The target is a CopC domain-containing protein from Hyphomicrobiales. The site is a surface made mostly of strands, where charged side chains are interspersed with small hydrophobic patches, together with a short acidic loop.

Target sequence: MKIKTILLGGLTVLFSTFASLAHSPMKSTSPENEAMLDAEPEMLHLNFAKPARVLKVVMTHSTADASHETRVEIPTKDAVEEMHLTPEFMGEGTYKVEWRALGEDGHVIKGDFTFDVAG

The binder is an antibody Fv, which starts as: VH: EVQLVQSGAEVKKPGESLKISCKGSGYTFTDDAIGWVRQMPGKGLEWMGIIYPRTSIARYSPSFQGQVTISADKSITTAYLQWSSLKASDTAMYYCARVITSDDTLIYDLWGQGTLVTVSS VL: DIVMTQTPLSSPVTLGQPASISCRSSQSLTDPGFAPALSWLQQRPGQPPRLLIYEASTRASGVPDRFSGSGAGTDFTLKISRVEAEDVGVYYCMQTHEDPHTFGGGTKVEIK

Structure prediction before any mutation:
Amino acid sequence: MKIKTILLGGLTVLFSTFASLAHSPMKSTSPENEAMLDAEPEMLHLNFAKPARVLKVVMTHSTADASHETRVEIPTKDAVEEMHLTPEFMGEGTYKVEWRALGEDGHVIKGDFTFDVAG
Amino acid sequence: EVQLVQSGAEVKKPGESLKISCKGSGYTFTDDAIGWVRQMPGKGLEWMGIIYPRTSIARYSPSFQGQVTISADKSITTAYLQWSSLKASDTAMYYCARVITSDDTLIYDLWGQGTLVTVSS
Amino acid sequence: DIVMTQTPLSSPVTLGQPASISCRSSQSLTDPGFAPALSWLQQRPGQPPRLLIYEASTRASGVPDRFSGSGAGTDFTLKISRVEAEDVGVYYCMQTHEDPHTFGGGTKVEIK
């Protein structure tokens, strides 16, 4: 998003739209955040904006009155731009995936996404 | 044996420059970060910043940004803390520490012996 | 900045008796499913800091089991079940949850 025009009173809005690359450490996920799926996905895909060393991924499966956390195995300790994870999914319900990684500057970066699987 | 060995004590005058060192041995230097911590006489611990030697990227406490430079030389497994112009208020003990990742947190697991810097006229 | 508040400031203890040190953070250091970014350090007189406990409750290698850590969220505790002469020194909590990394003000443990 590129904004060149300076306007009166509306300057705040201008700055907000210019910030499209003041960026999230996560470029995209599969499933997308808040996705509604008819079946379990084959895998989780984490696509980072820059190489990151994934430290931990926790997947929480929730139904009406129960939940179960799974610590997802991480296949490499190397910094990567994308990672595919193949946890064992627990059928229909709501999944929350929370992740942490080490960024290029040694920060621990973190995020999450959710998806639902219909019965 | 895994250790961090710091350079020796320094006696300086205000306005002088100084570069102190922290040499790591017994581990893969580029796997882990090096943090720098100040302890003023009779006081607690203050975080100055951290460097990730793999990328040479340093991060600073706002209190120390612009006051010091943190750097590393991977070829000799050494991190540095540097002042361009010392002040009397820089008189303190300076520690380096190795910063590892355990599961998903940063941990200061190994500390150098400290470098005493005395700045007086 | 996350402010770390330690109590007590000083803990004079009779040899063989327990000591308990509290650390409170101005923000939660805990996310569900993840370890707290809270460490305890010991600094004996004239020595550098030494890691005792990391992730709130895990003892570092070589640390005696009389040291234990507990807590989550904003409230953390270090306990020494039976204080020995070698335990004299200043104890600090430290958070690495976010930059800047910050320390508590320290608790001096001494033998009375």

Binder residues carry H: for the heavy chain or L: for the light chain, and target residues have no prefix. Numbering runs sequentially along each chain and follows no antibody scheme. All structures and binding effects here are computed, not measured.

In the starting model, CDR-H2 lies against the target from E104 to H107. CDR-H3 covers L55, L102 and V108 and sets two aspartates against K56, R71 and R100. The light chain rests L:F34 on the strands around R100 and also reaches H107 and K110.

The first variant changes I to L at position H:57 and G to N at position L:33, and is predicted to improve binding. The leucine lies against E104 and D105, just as the isoleucine does. The asparagine keeps the glycine's backbone hydrogen bond to K56, while its side chain meets V58 and hydrogen bonds to E98. Elsewhere, L:D31 loses its packing against R100, and L:H97 its hydrogen bond to K110. The asparagine's added reach is a plausible source of the gain, though the two changes are not separated here. Both enter the running best.

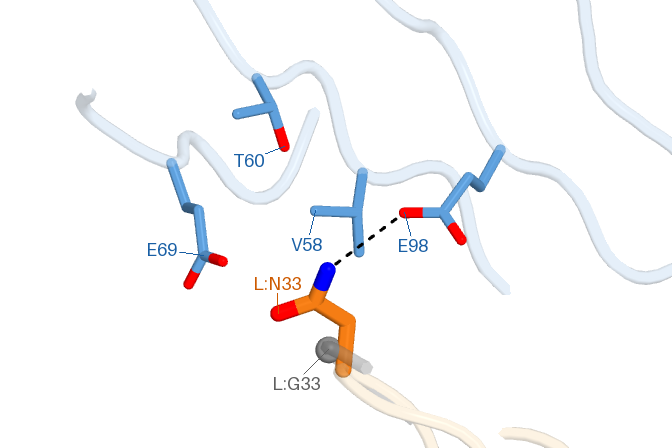
G to N at position L:33 near V58, T60, E69 and E98, with the old side chain gray, the new one orange and target residues blue. These views use one predicted model apiece and draw its polar contacts as dashes; some don't hold up in repeat predictions, and the text doesn't count them.

With R to H at position H:59 and N to K at position L:33, predicted binding is much weaker. The histidine contacts H107 but lacks the arginine's packing against D105 and hydrogen bond to its backbone. The lysine replaces the hydrogen bond to E98 with salt bridges to E69 and E98. Those look favorable, so suspicion falls on the shorter side chain at H:59, although the lysine may contribute. Neither change is kept.

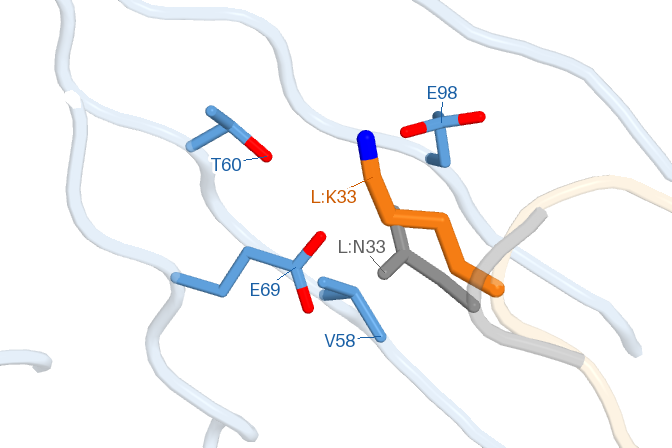
N to K at position L:33, with V58, T60, E69 and E98.

Changing A to L at position H:33, on its own, is predicted to strengthen binding. The alanine in CDR-H1 makes no consistent contact, whereas the leucine reaches L102 and G106. A backbone hydrogen bond also appears between H:D31 and R53. The larger nonpolar side chain probably fills space over this patch, where the target's glycine allows a close approach. This becomes the running best.

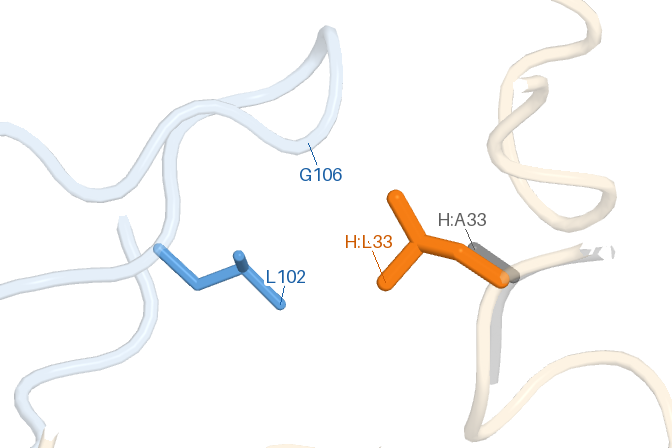
A to L at position H:33, with L102 and G106.

Next come T to Y at position H:55 and F to I at position L:34, and the modelled interface deteriorates. The tyrosine still touches E104 but gives up the threonine's hydrogen bond to its backbone. Where the phenylalanine spans K56, E98 and R100, the isoleucine meets R100 and K110. The L:D31 salt bridge to R100 and the L:N33 backbone bond to K56 also go. A flat ring may cover these long side chains better than a branched one, but either change could be responsible, and both are dropped.

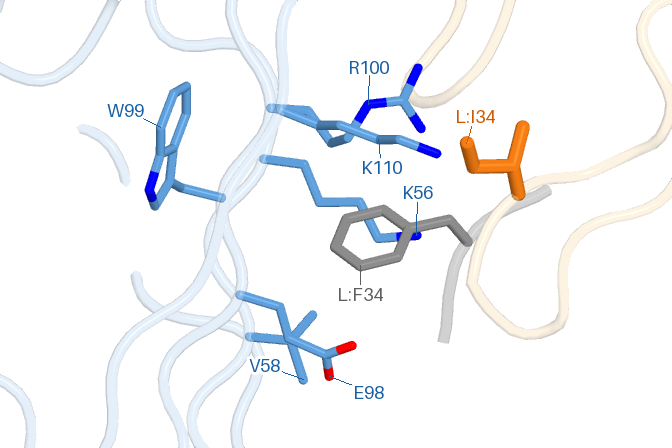
F to I at position L:34, with K56, V58, E98, W99, R100 and K110.

Combining D to E at position L:31 with N to F at position L:33 leaves predicted binding about the same. The glutamate preserves the salt bridges to R100 and K110. The phenylalanine keeps the backbone bond to K56 and the contact with V58, trading the hydrogen bond to E98 for packing against E69. That may be a roughly even exchange, and the running best stays as it is.

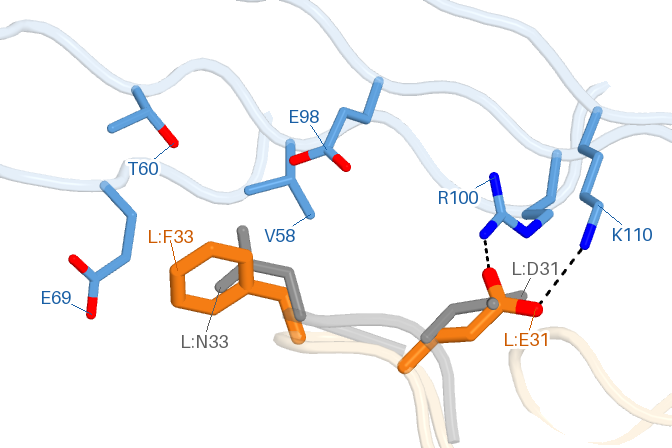
N to F at position L:33 and D to E at position L:31, with V58, E69, E98, R100 and K110.

The variant with R to Q at position H:59 and L to W at position H:106 is predicted to bind far more weakly. The arginine hydrogen bonds to H107 and to the backbones of D105 and G106, while the glutamine bonds only to D105. The tryptophan keeps the leucine's contact with V108 and adds L102. Its bulk could carry a cost, but a second large setback on replacing H:R59 suggests that the arginine's length and multiple donors matter. The variant is set aside.

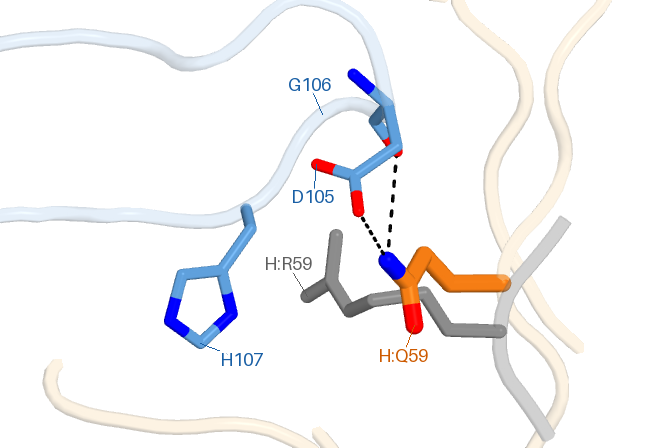
R to Q at position H:59, with D105, G106 and H107.

Changing D to A at position H:103 and D to Q at position L:31 is predicted to impair binding. H:D103 forms salt bridges with K56 and R71, whereas the alanine only grazes L55. At L:31, salt bridges to R100 and K110 give way to a hydrogen bond to R100. Removing both acids probably leaves this basic surface poorly matched, though their shares are unknown. The aspartates stay.

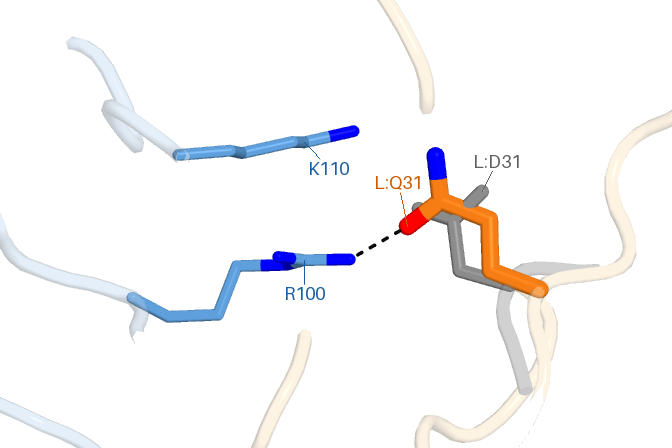
D to Q at position L:31, with R100 and K110.

With D to E at position H:104 and F to E at position L:34, predicted binding is weaker. H:E104 keeps the salt bridge to K56 and gains a backbone bond to R100, but no longer packs against either. L:E34 exchanges the ring's broad contact for salt bridges to R100 and K110, while L:D31 loses its bridge to R100 and L:N33 its bond to K56. Extra charge pairs seem not to make up for the lost packing and disturbed neighbors. Neither change is carried forward.

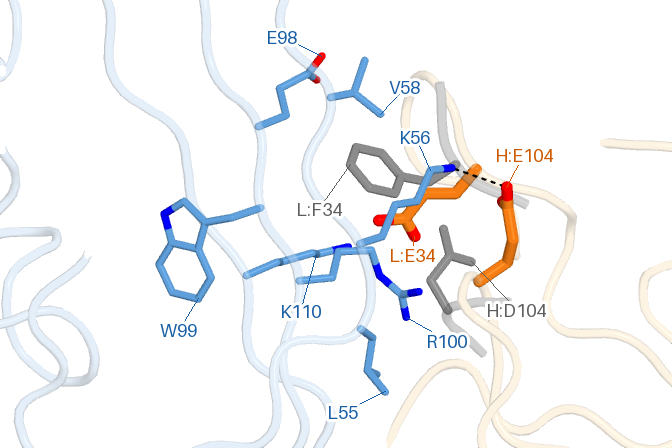
F to E at position L:34 and D to E at position H:104, with K56, E98, R100 and K110.

The next variant changes T to G at position H:105 and H to D at position L:97, and the modelled interface improves. The threonine has no stable contact, and the glycine only brushes V108. At L:97, a marginal contact with K110 becomes a salt bridge. Around them, H:D104 gains a backbone bond to R100 but stops packing against K56, the hydrogen bonds from H:D31 and H:T101 to R53 disappear, and L:D31 sits near the like-charged E98. The new salt bridge is the simplest explanation, although glycine may also help CDR-H3 settle. Both changes join the running best.

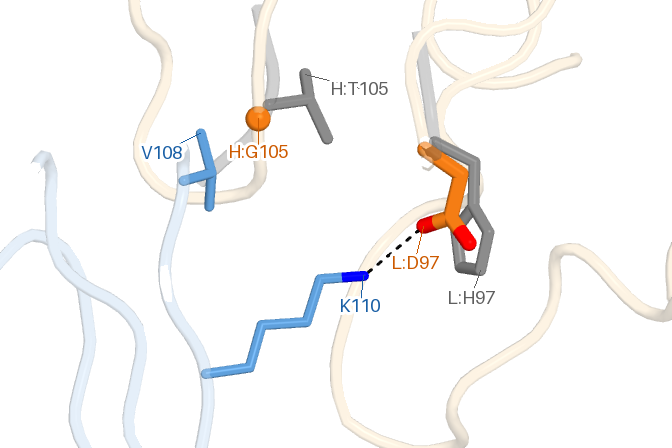
H to D at position L:97 and T to G at position H:105, with V108 and K110.

Pairing L to K at position H:57 with T to M at position H:101 is predicted to weaken binding. The lysine retains contact with E104 and D105 and adds a salt bridge to E104. The methionine touches L102 but loses the threonine's contact with L55. A compact residue may fit better at H:101, or the lysine may cost more to desolvate than its bridge returns. The running best is unchanged.

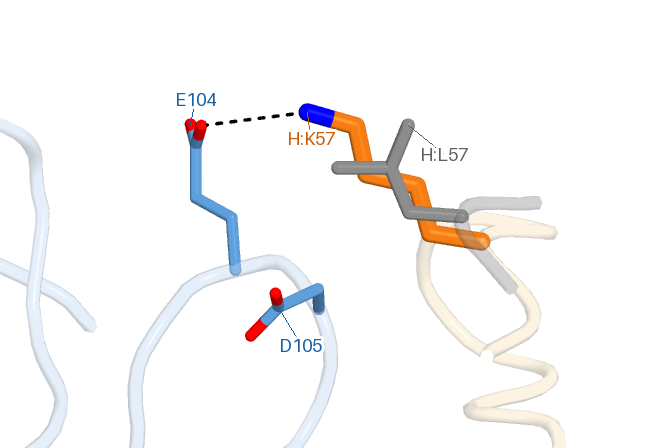
L to K at position H:57, with E104 and D105.

With D to M at position H:103 and F to Y at position L:34, the modelled interface deteriorates sharply. The methionine lies against K56 and R71 but cannot form the aspartate's salt bridge to R71. The tyrosine keeps K56 and R100, loses E98 and hydrogen bonds to the backbone of W99, while H:T101 regains its bond to R53. Losing the acid is a likely cost, consistent with the alanine variant, but the added hydroxyl may also fit poorly. Both changes are discarded.

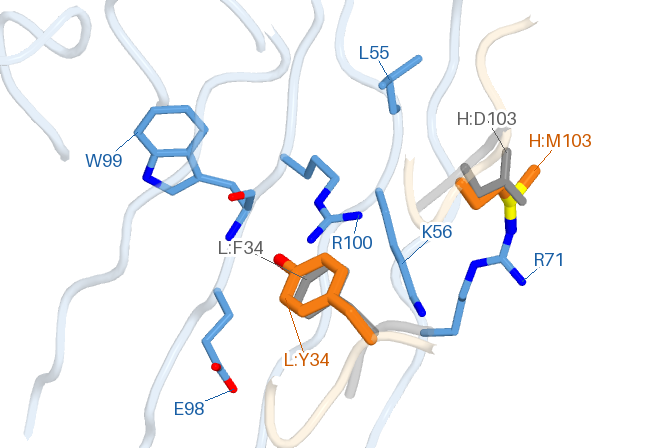
F to Y at position L:34 and D to M at position H:103, with K56, R71, E98, W99 and R100.

A variant with only L to N at position H:106 is predicted to bind more weakly. The leucine rests on V108, while the asparagine merely skims L102, G106 and V108. L:F34 picks up W99 and L:D31 is no longer close to E98, but this does not compensate. A polar amide appears to be a poor partner for this nonpolar patch, and the leucine stays.

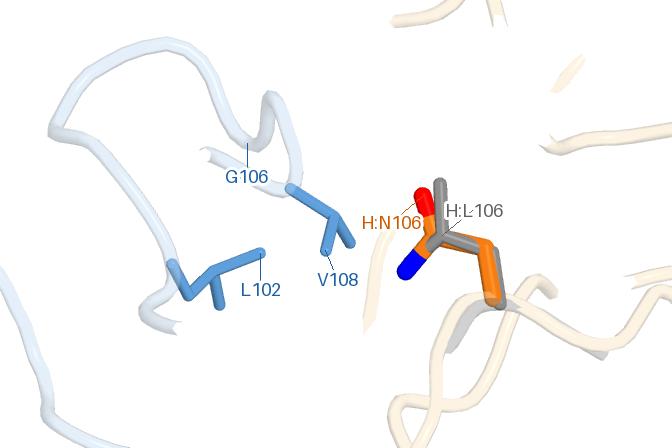
L to N at position H:106, with L102, G106 and V108.

Another single change, Y to I at position H:52, is predicted to impair binding. The tyrosine covers L102, E104, D105 and G106, and the isoleucine reaches only the last two. H:T55 also stops packing against E104, although L:F34 gains W99. The broad ring probably both covers the loop and supports its neighbor, and it is retained.

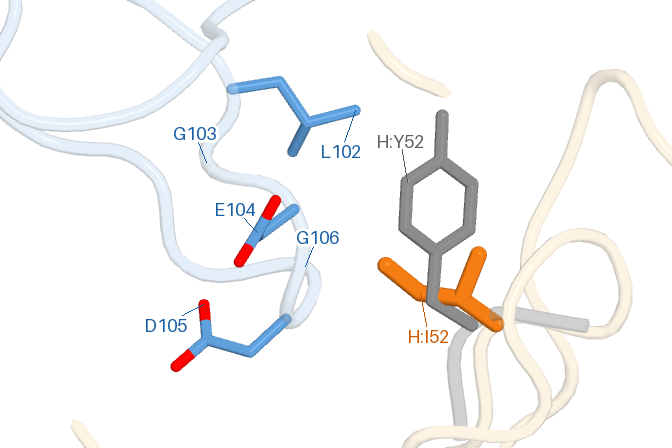
Y to I at position H:52, with L102, G103, E104, D105 and G106.

Changing L to I at position H:57 and D to S at position H:104 makes little difference to predicted binding. The isoleucine touches E104 and D105 as the leucine does. The serine keeps the backbone bond to R100 but loses the salt bridge to K56, and L:F34 gains W99. Unless the changes offset each other, that salt bridge seems to contribute little. The variant is not adopted.

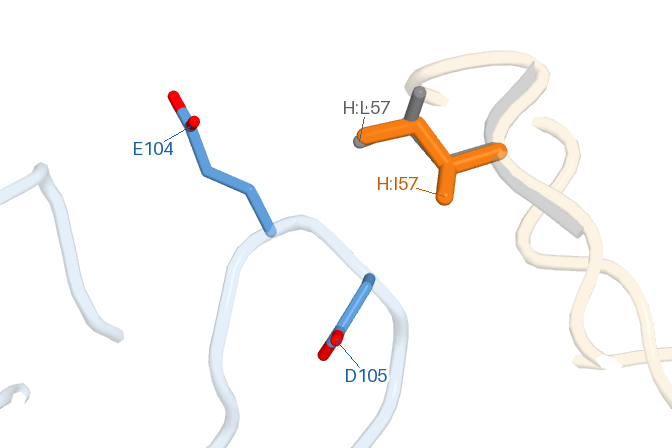
L to I at position H:57, with E104 and D105.

The best design overall carries A to L at position H:33, I to L at position H:57, T to G at position H:105, G to N at position L:33 and H to D at position L:97. It is predicted to bind much more tightly than the start, and its interface is modelled with confidence.

Final sequence: VH: EVQLVQSGAEVKKPGESLKISCKGSGYTFTDDLIGWVRQMPGKGLEWMGIIYPRTSLARYSPSFQGQVTISADKSITTAYLQWSSLKASDTAMYYCARVITSDDGLIYDLWGQGTLVTVSS VL: DIVMTQTPLSSPVTLGQPASISCRSSQSLTDPNFAPALSWLQQRPGQPPRLLIYEASTRASGVPDRFSGSGAGTDFTLKISRVEAEDVGVYYCMQTDEDPHTFGGGTKVEIK

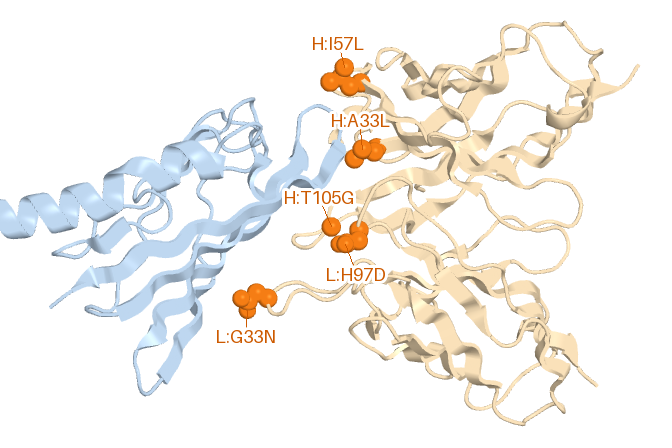
The whole final complex, with the target pale blue, the binder pale orange and side chains that differ from the start as orange spheres.

Along the target from L102 to V108, the predictions favor close packing and hydrogen bonds to the backbone. The clearest evidence, from single changes, supports leucine at H:33, an aromatic tyrosine at H:52 and nonpolar leucine at H:106. Paired changes suggest keeping arginine at H:59 and compact threonines at H:55 and H:101, while H:57 appears to accept leucine or isoleucine.

On the basic surface, where the evidence comes from paired changes, the predictions favor acids at H:103 facing R71, at L:31 facing R100 and at L:97 facing K110, the last together with glycine at H:105. They also favor phenylalanine at L:34 and a neutral side chain that reaches V58 from L:33. The charge at H:104 looks dispensable. They argue against shortening H:R59, neutralizing H:D103, or giving up existing packing for extra salt bridges, which on this surface do not guarantee stronger predicted binding.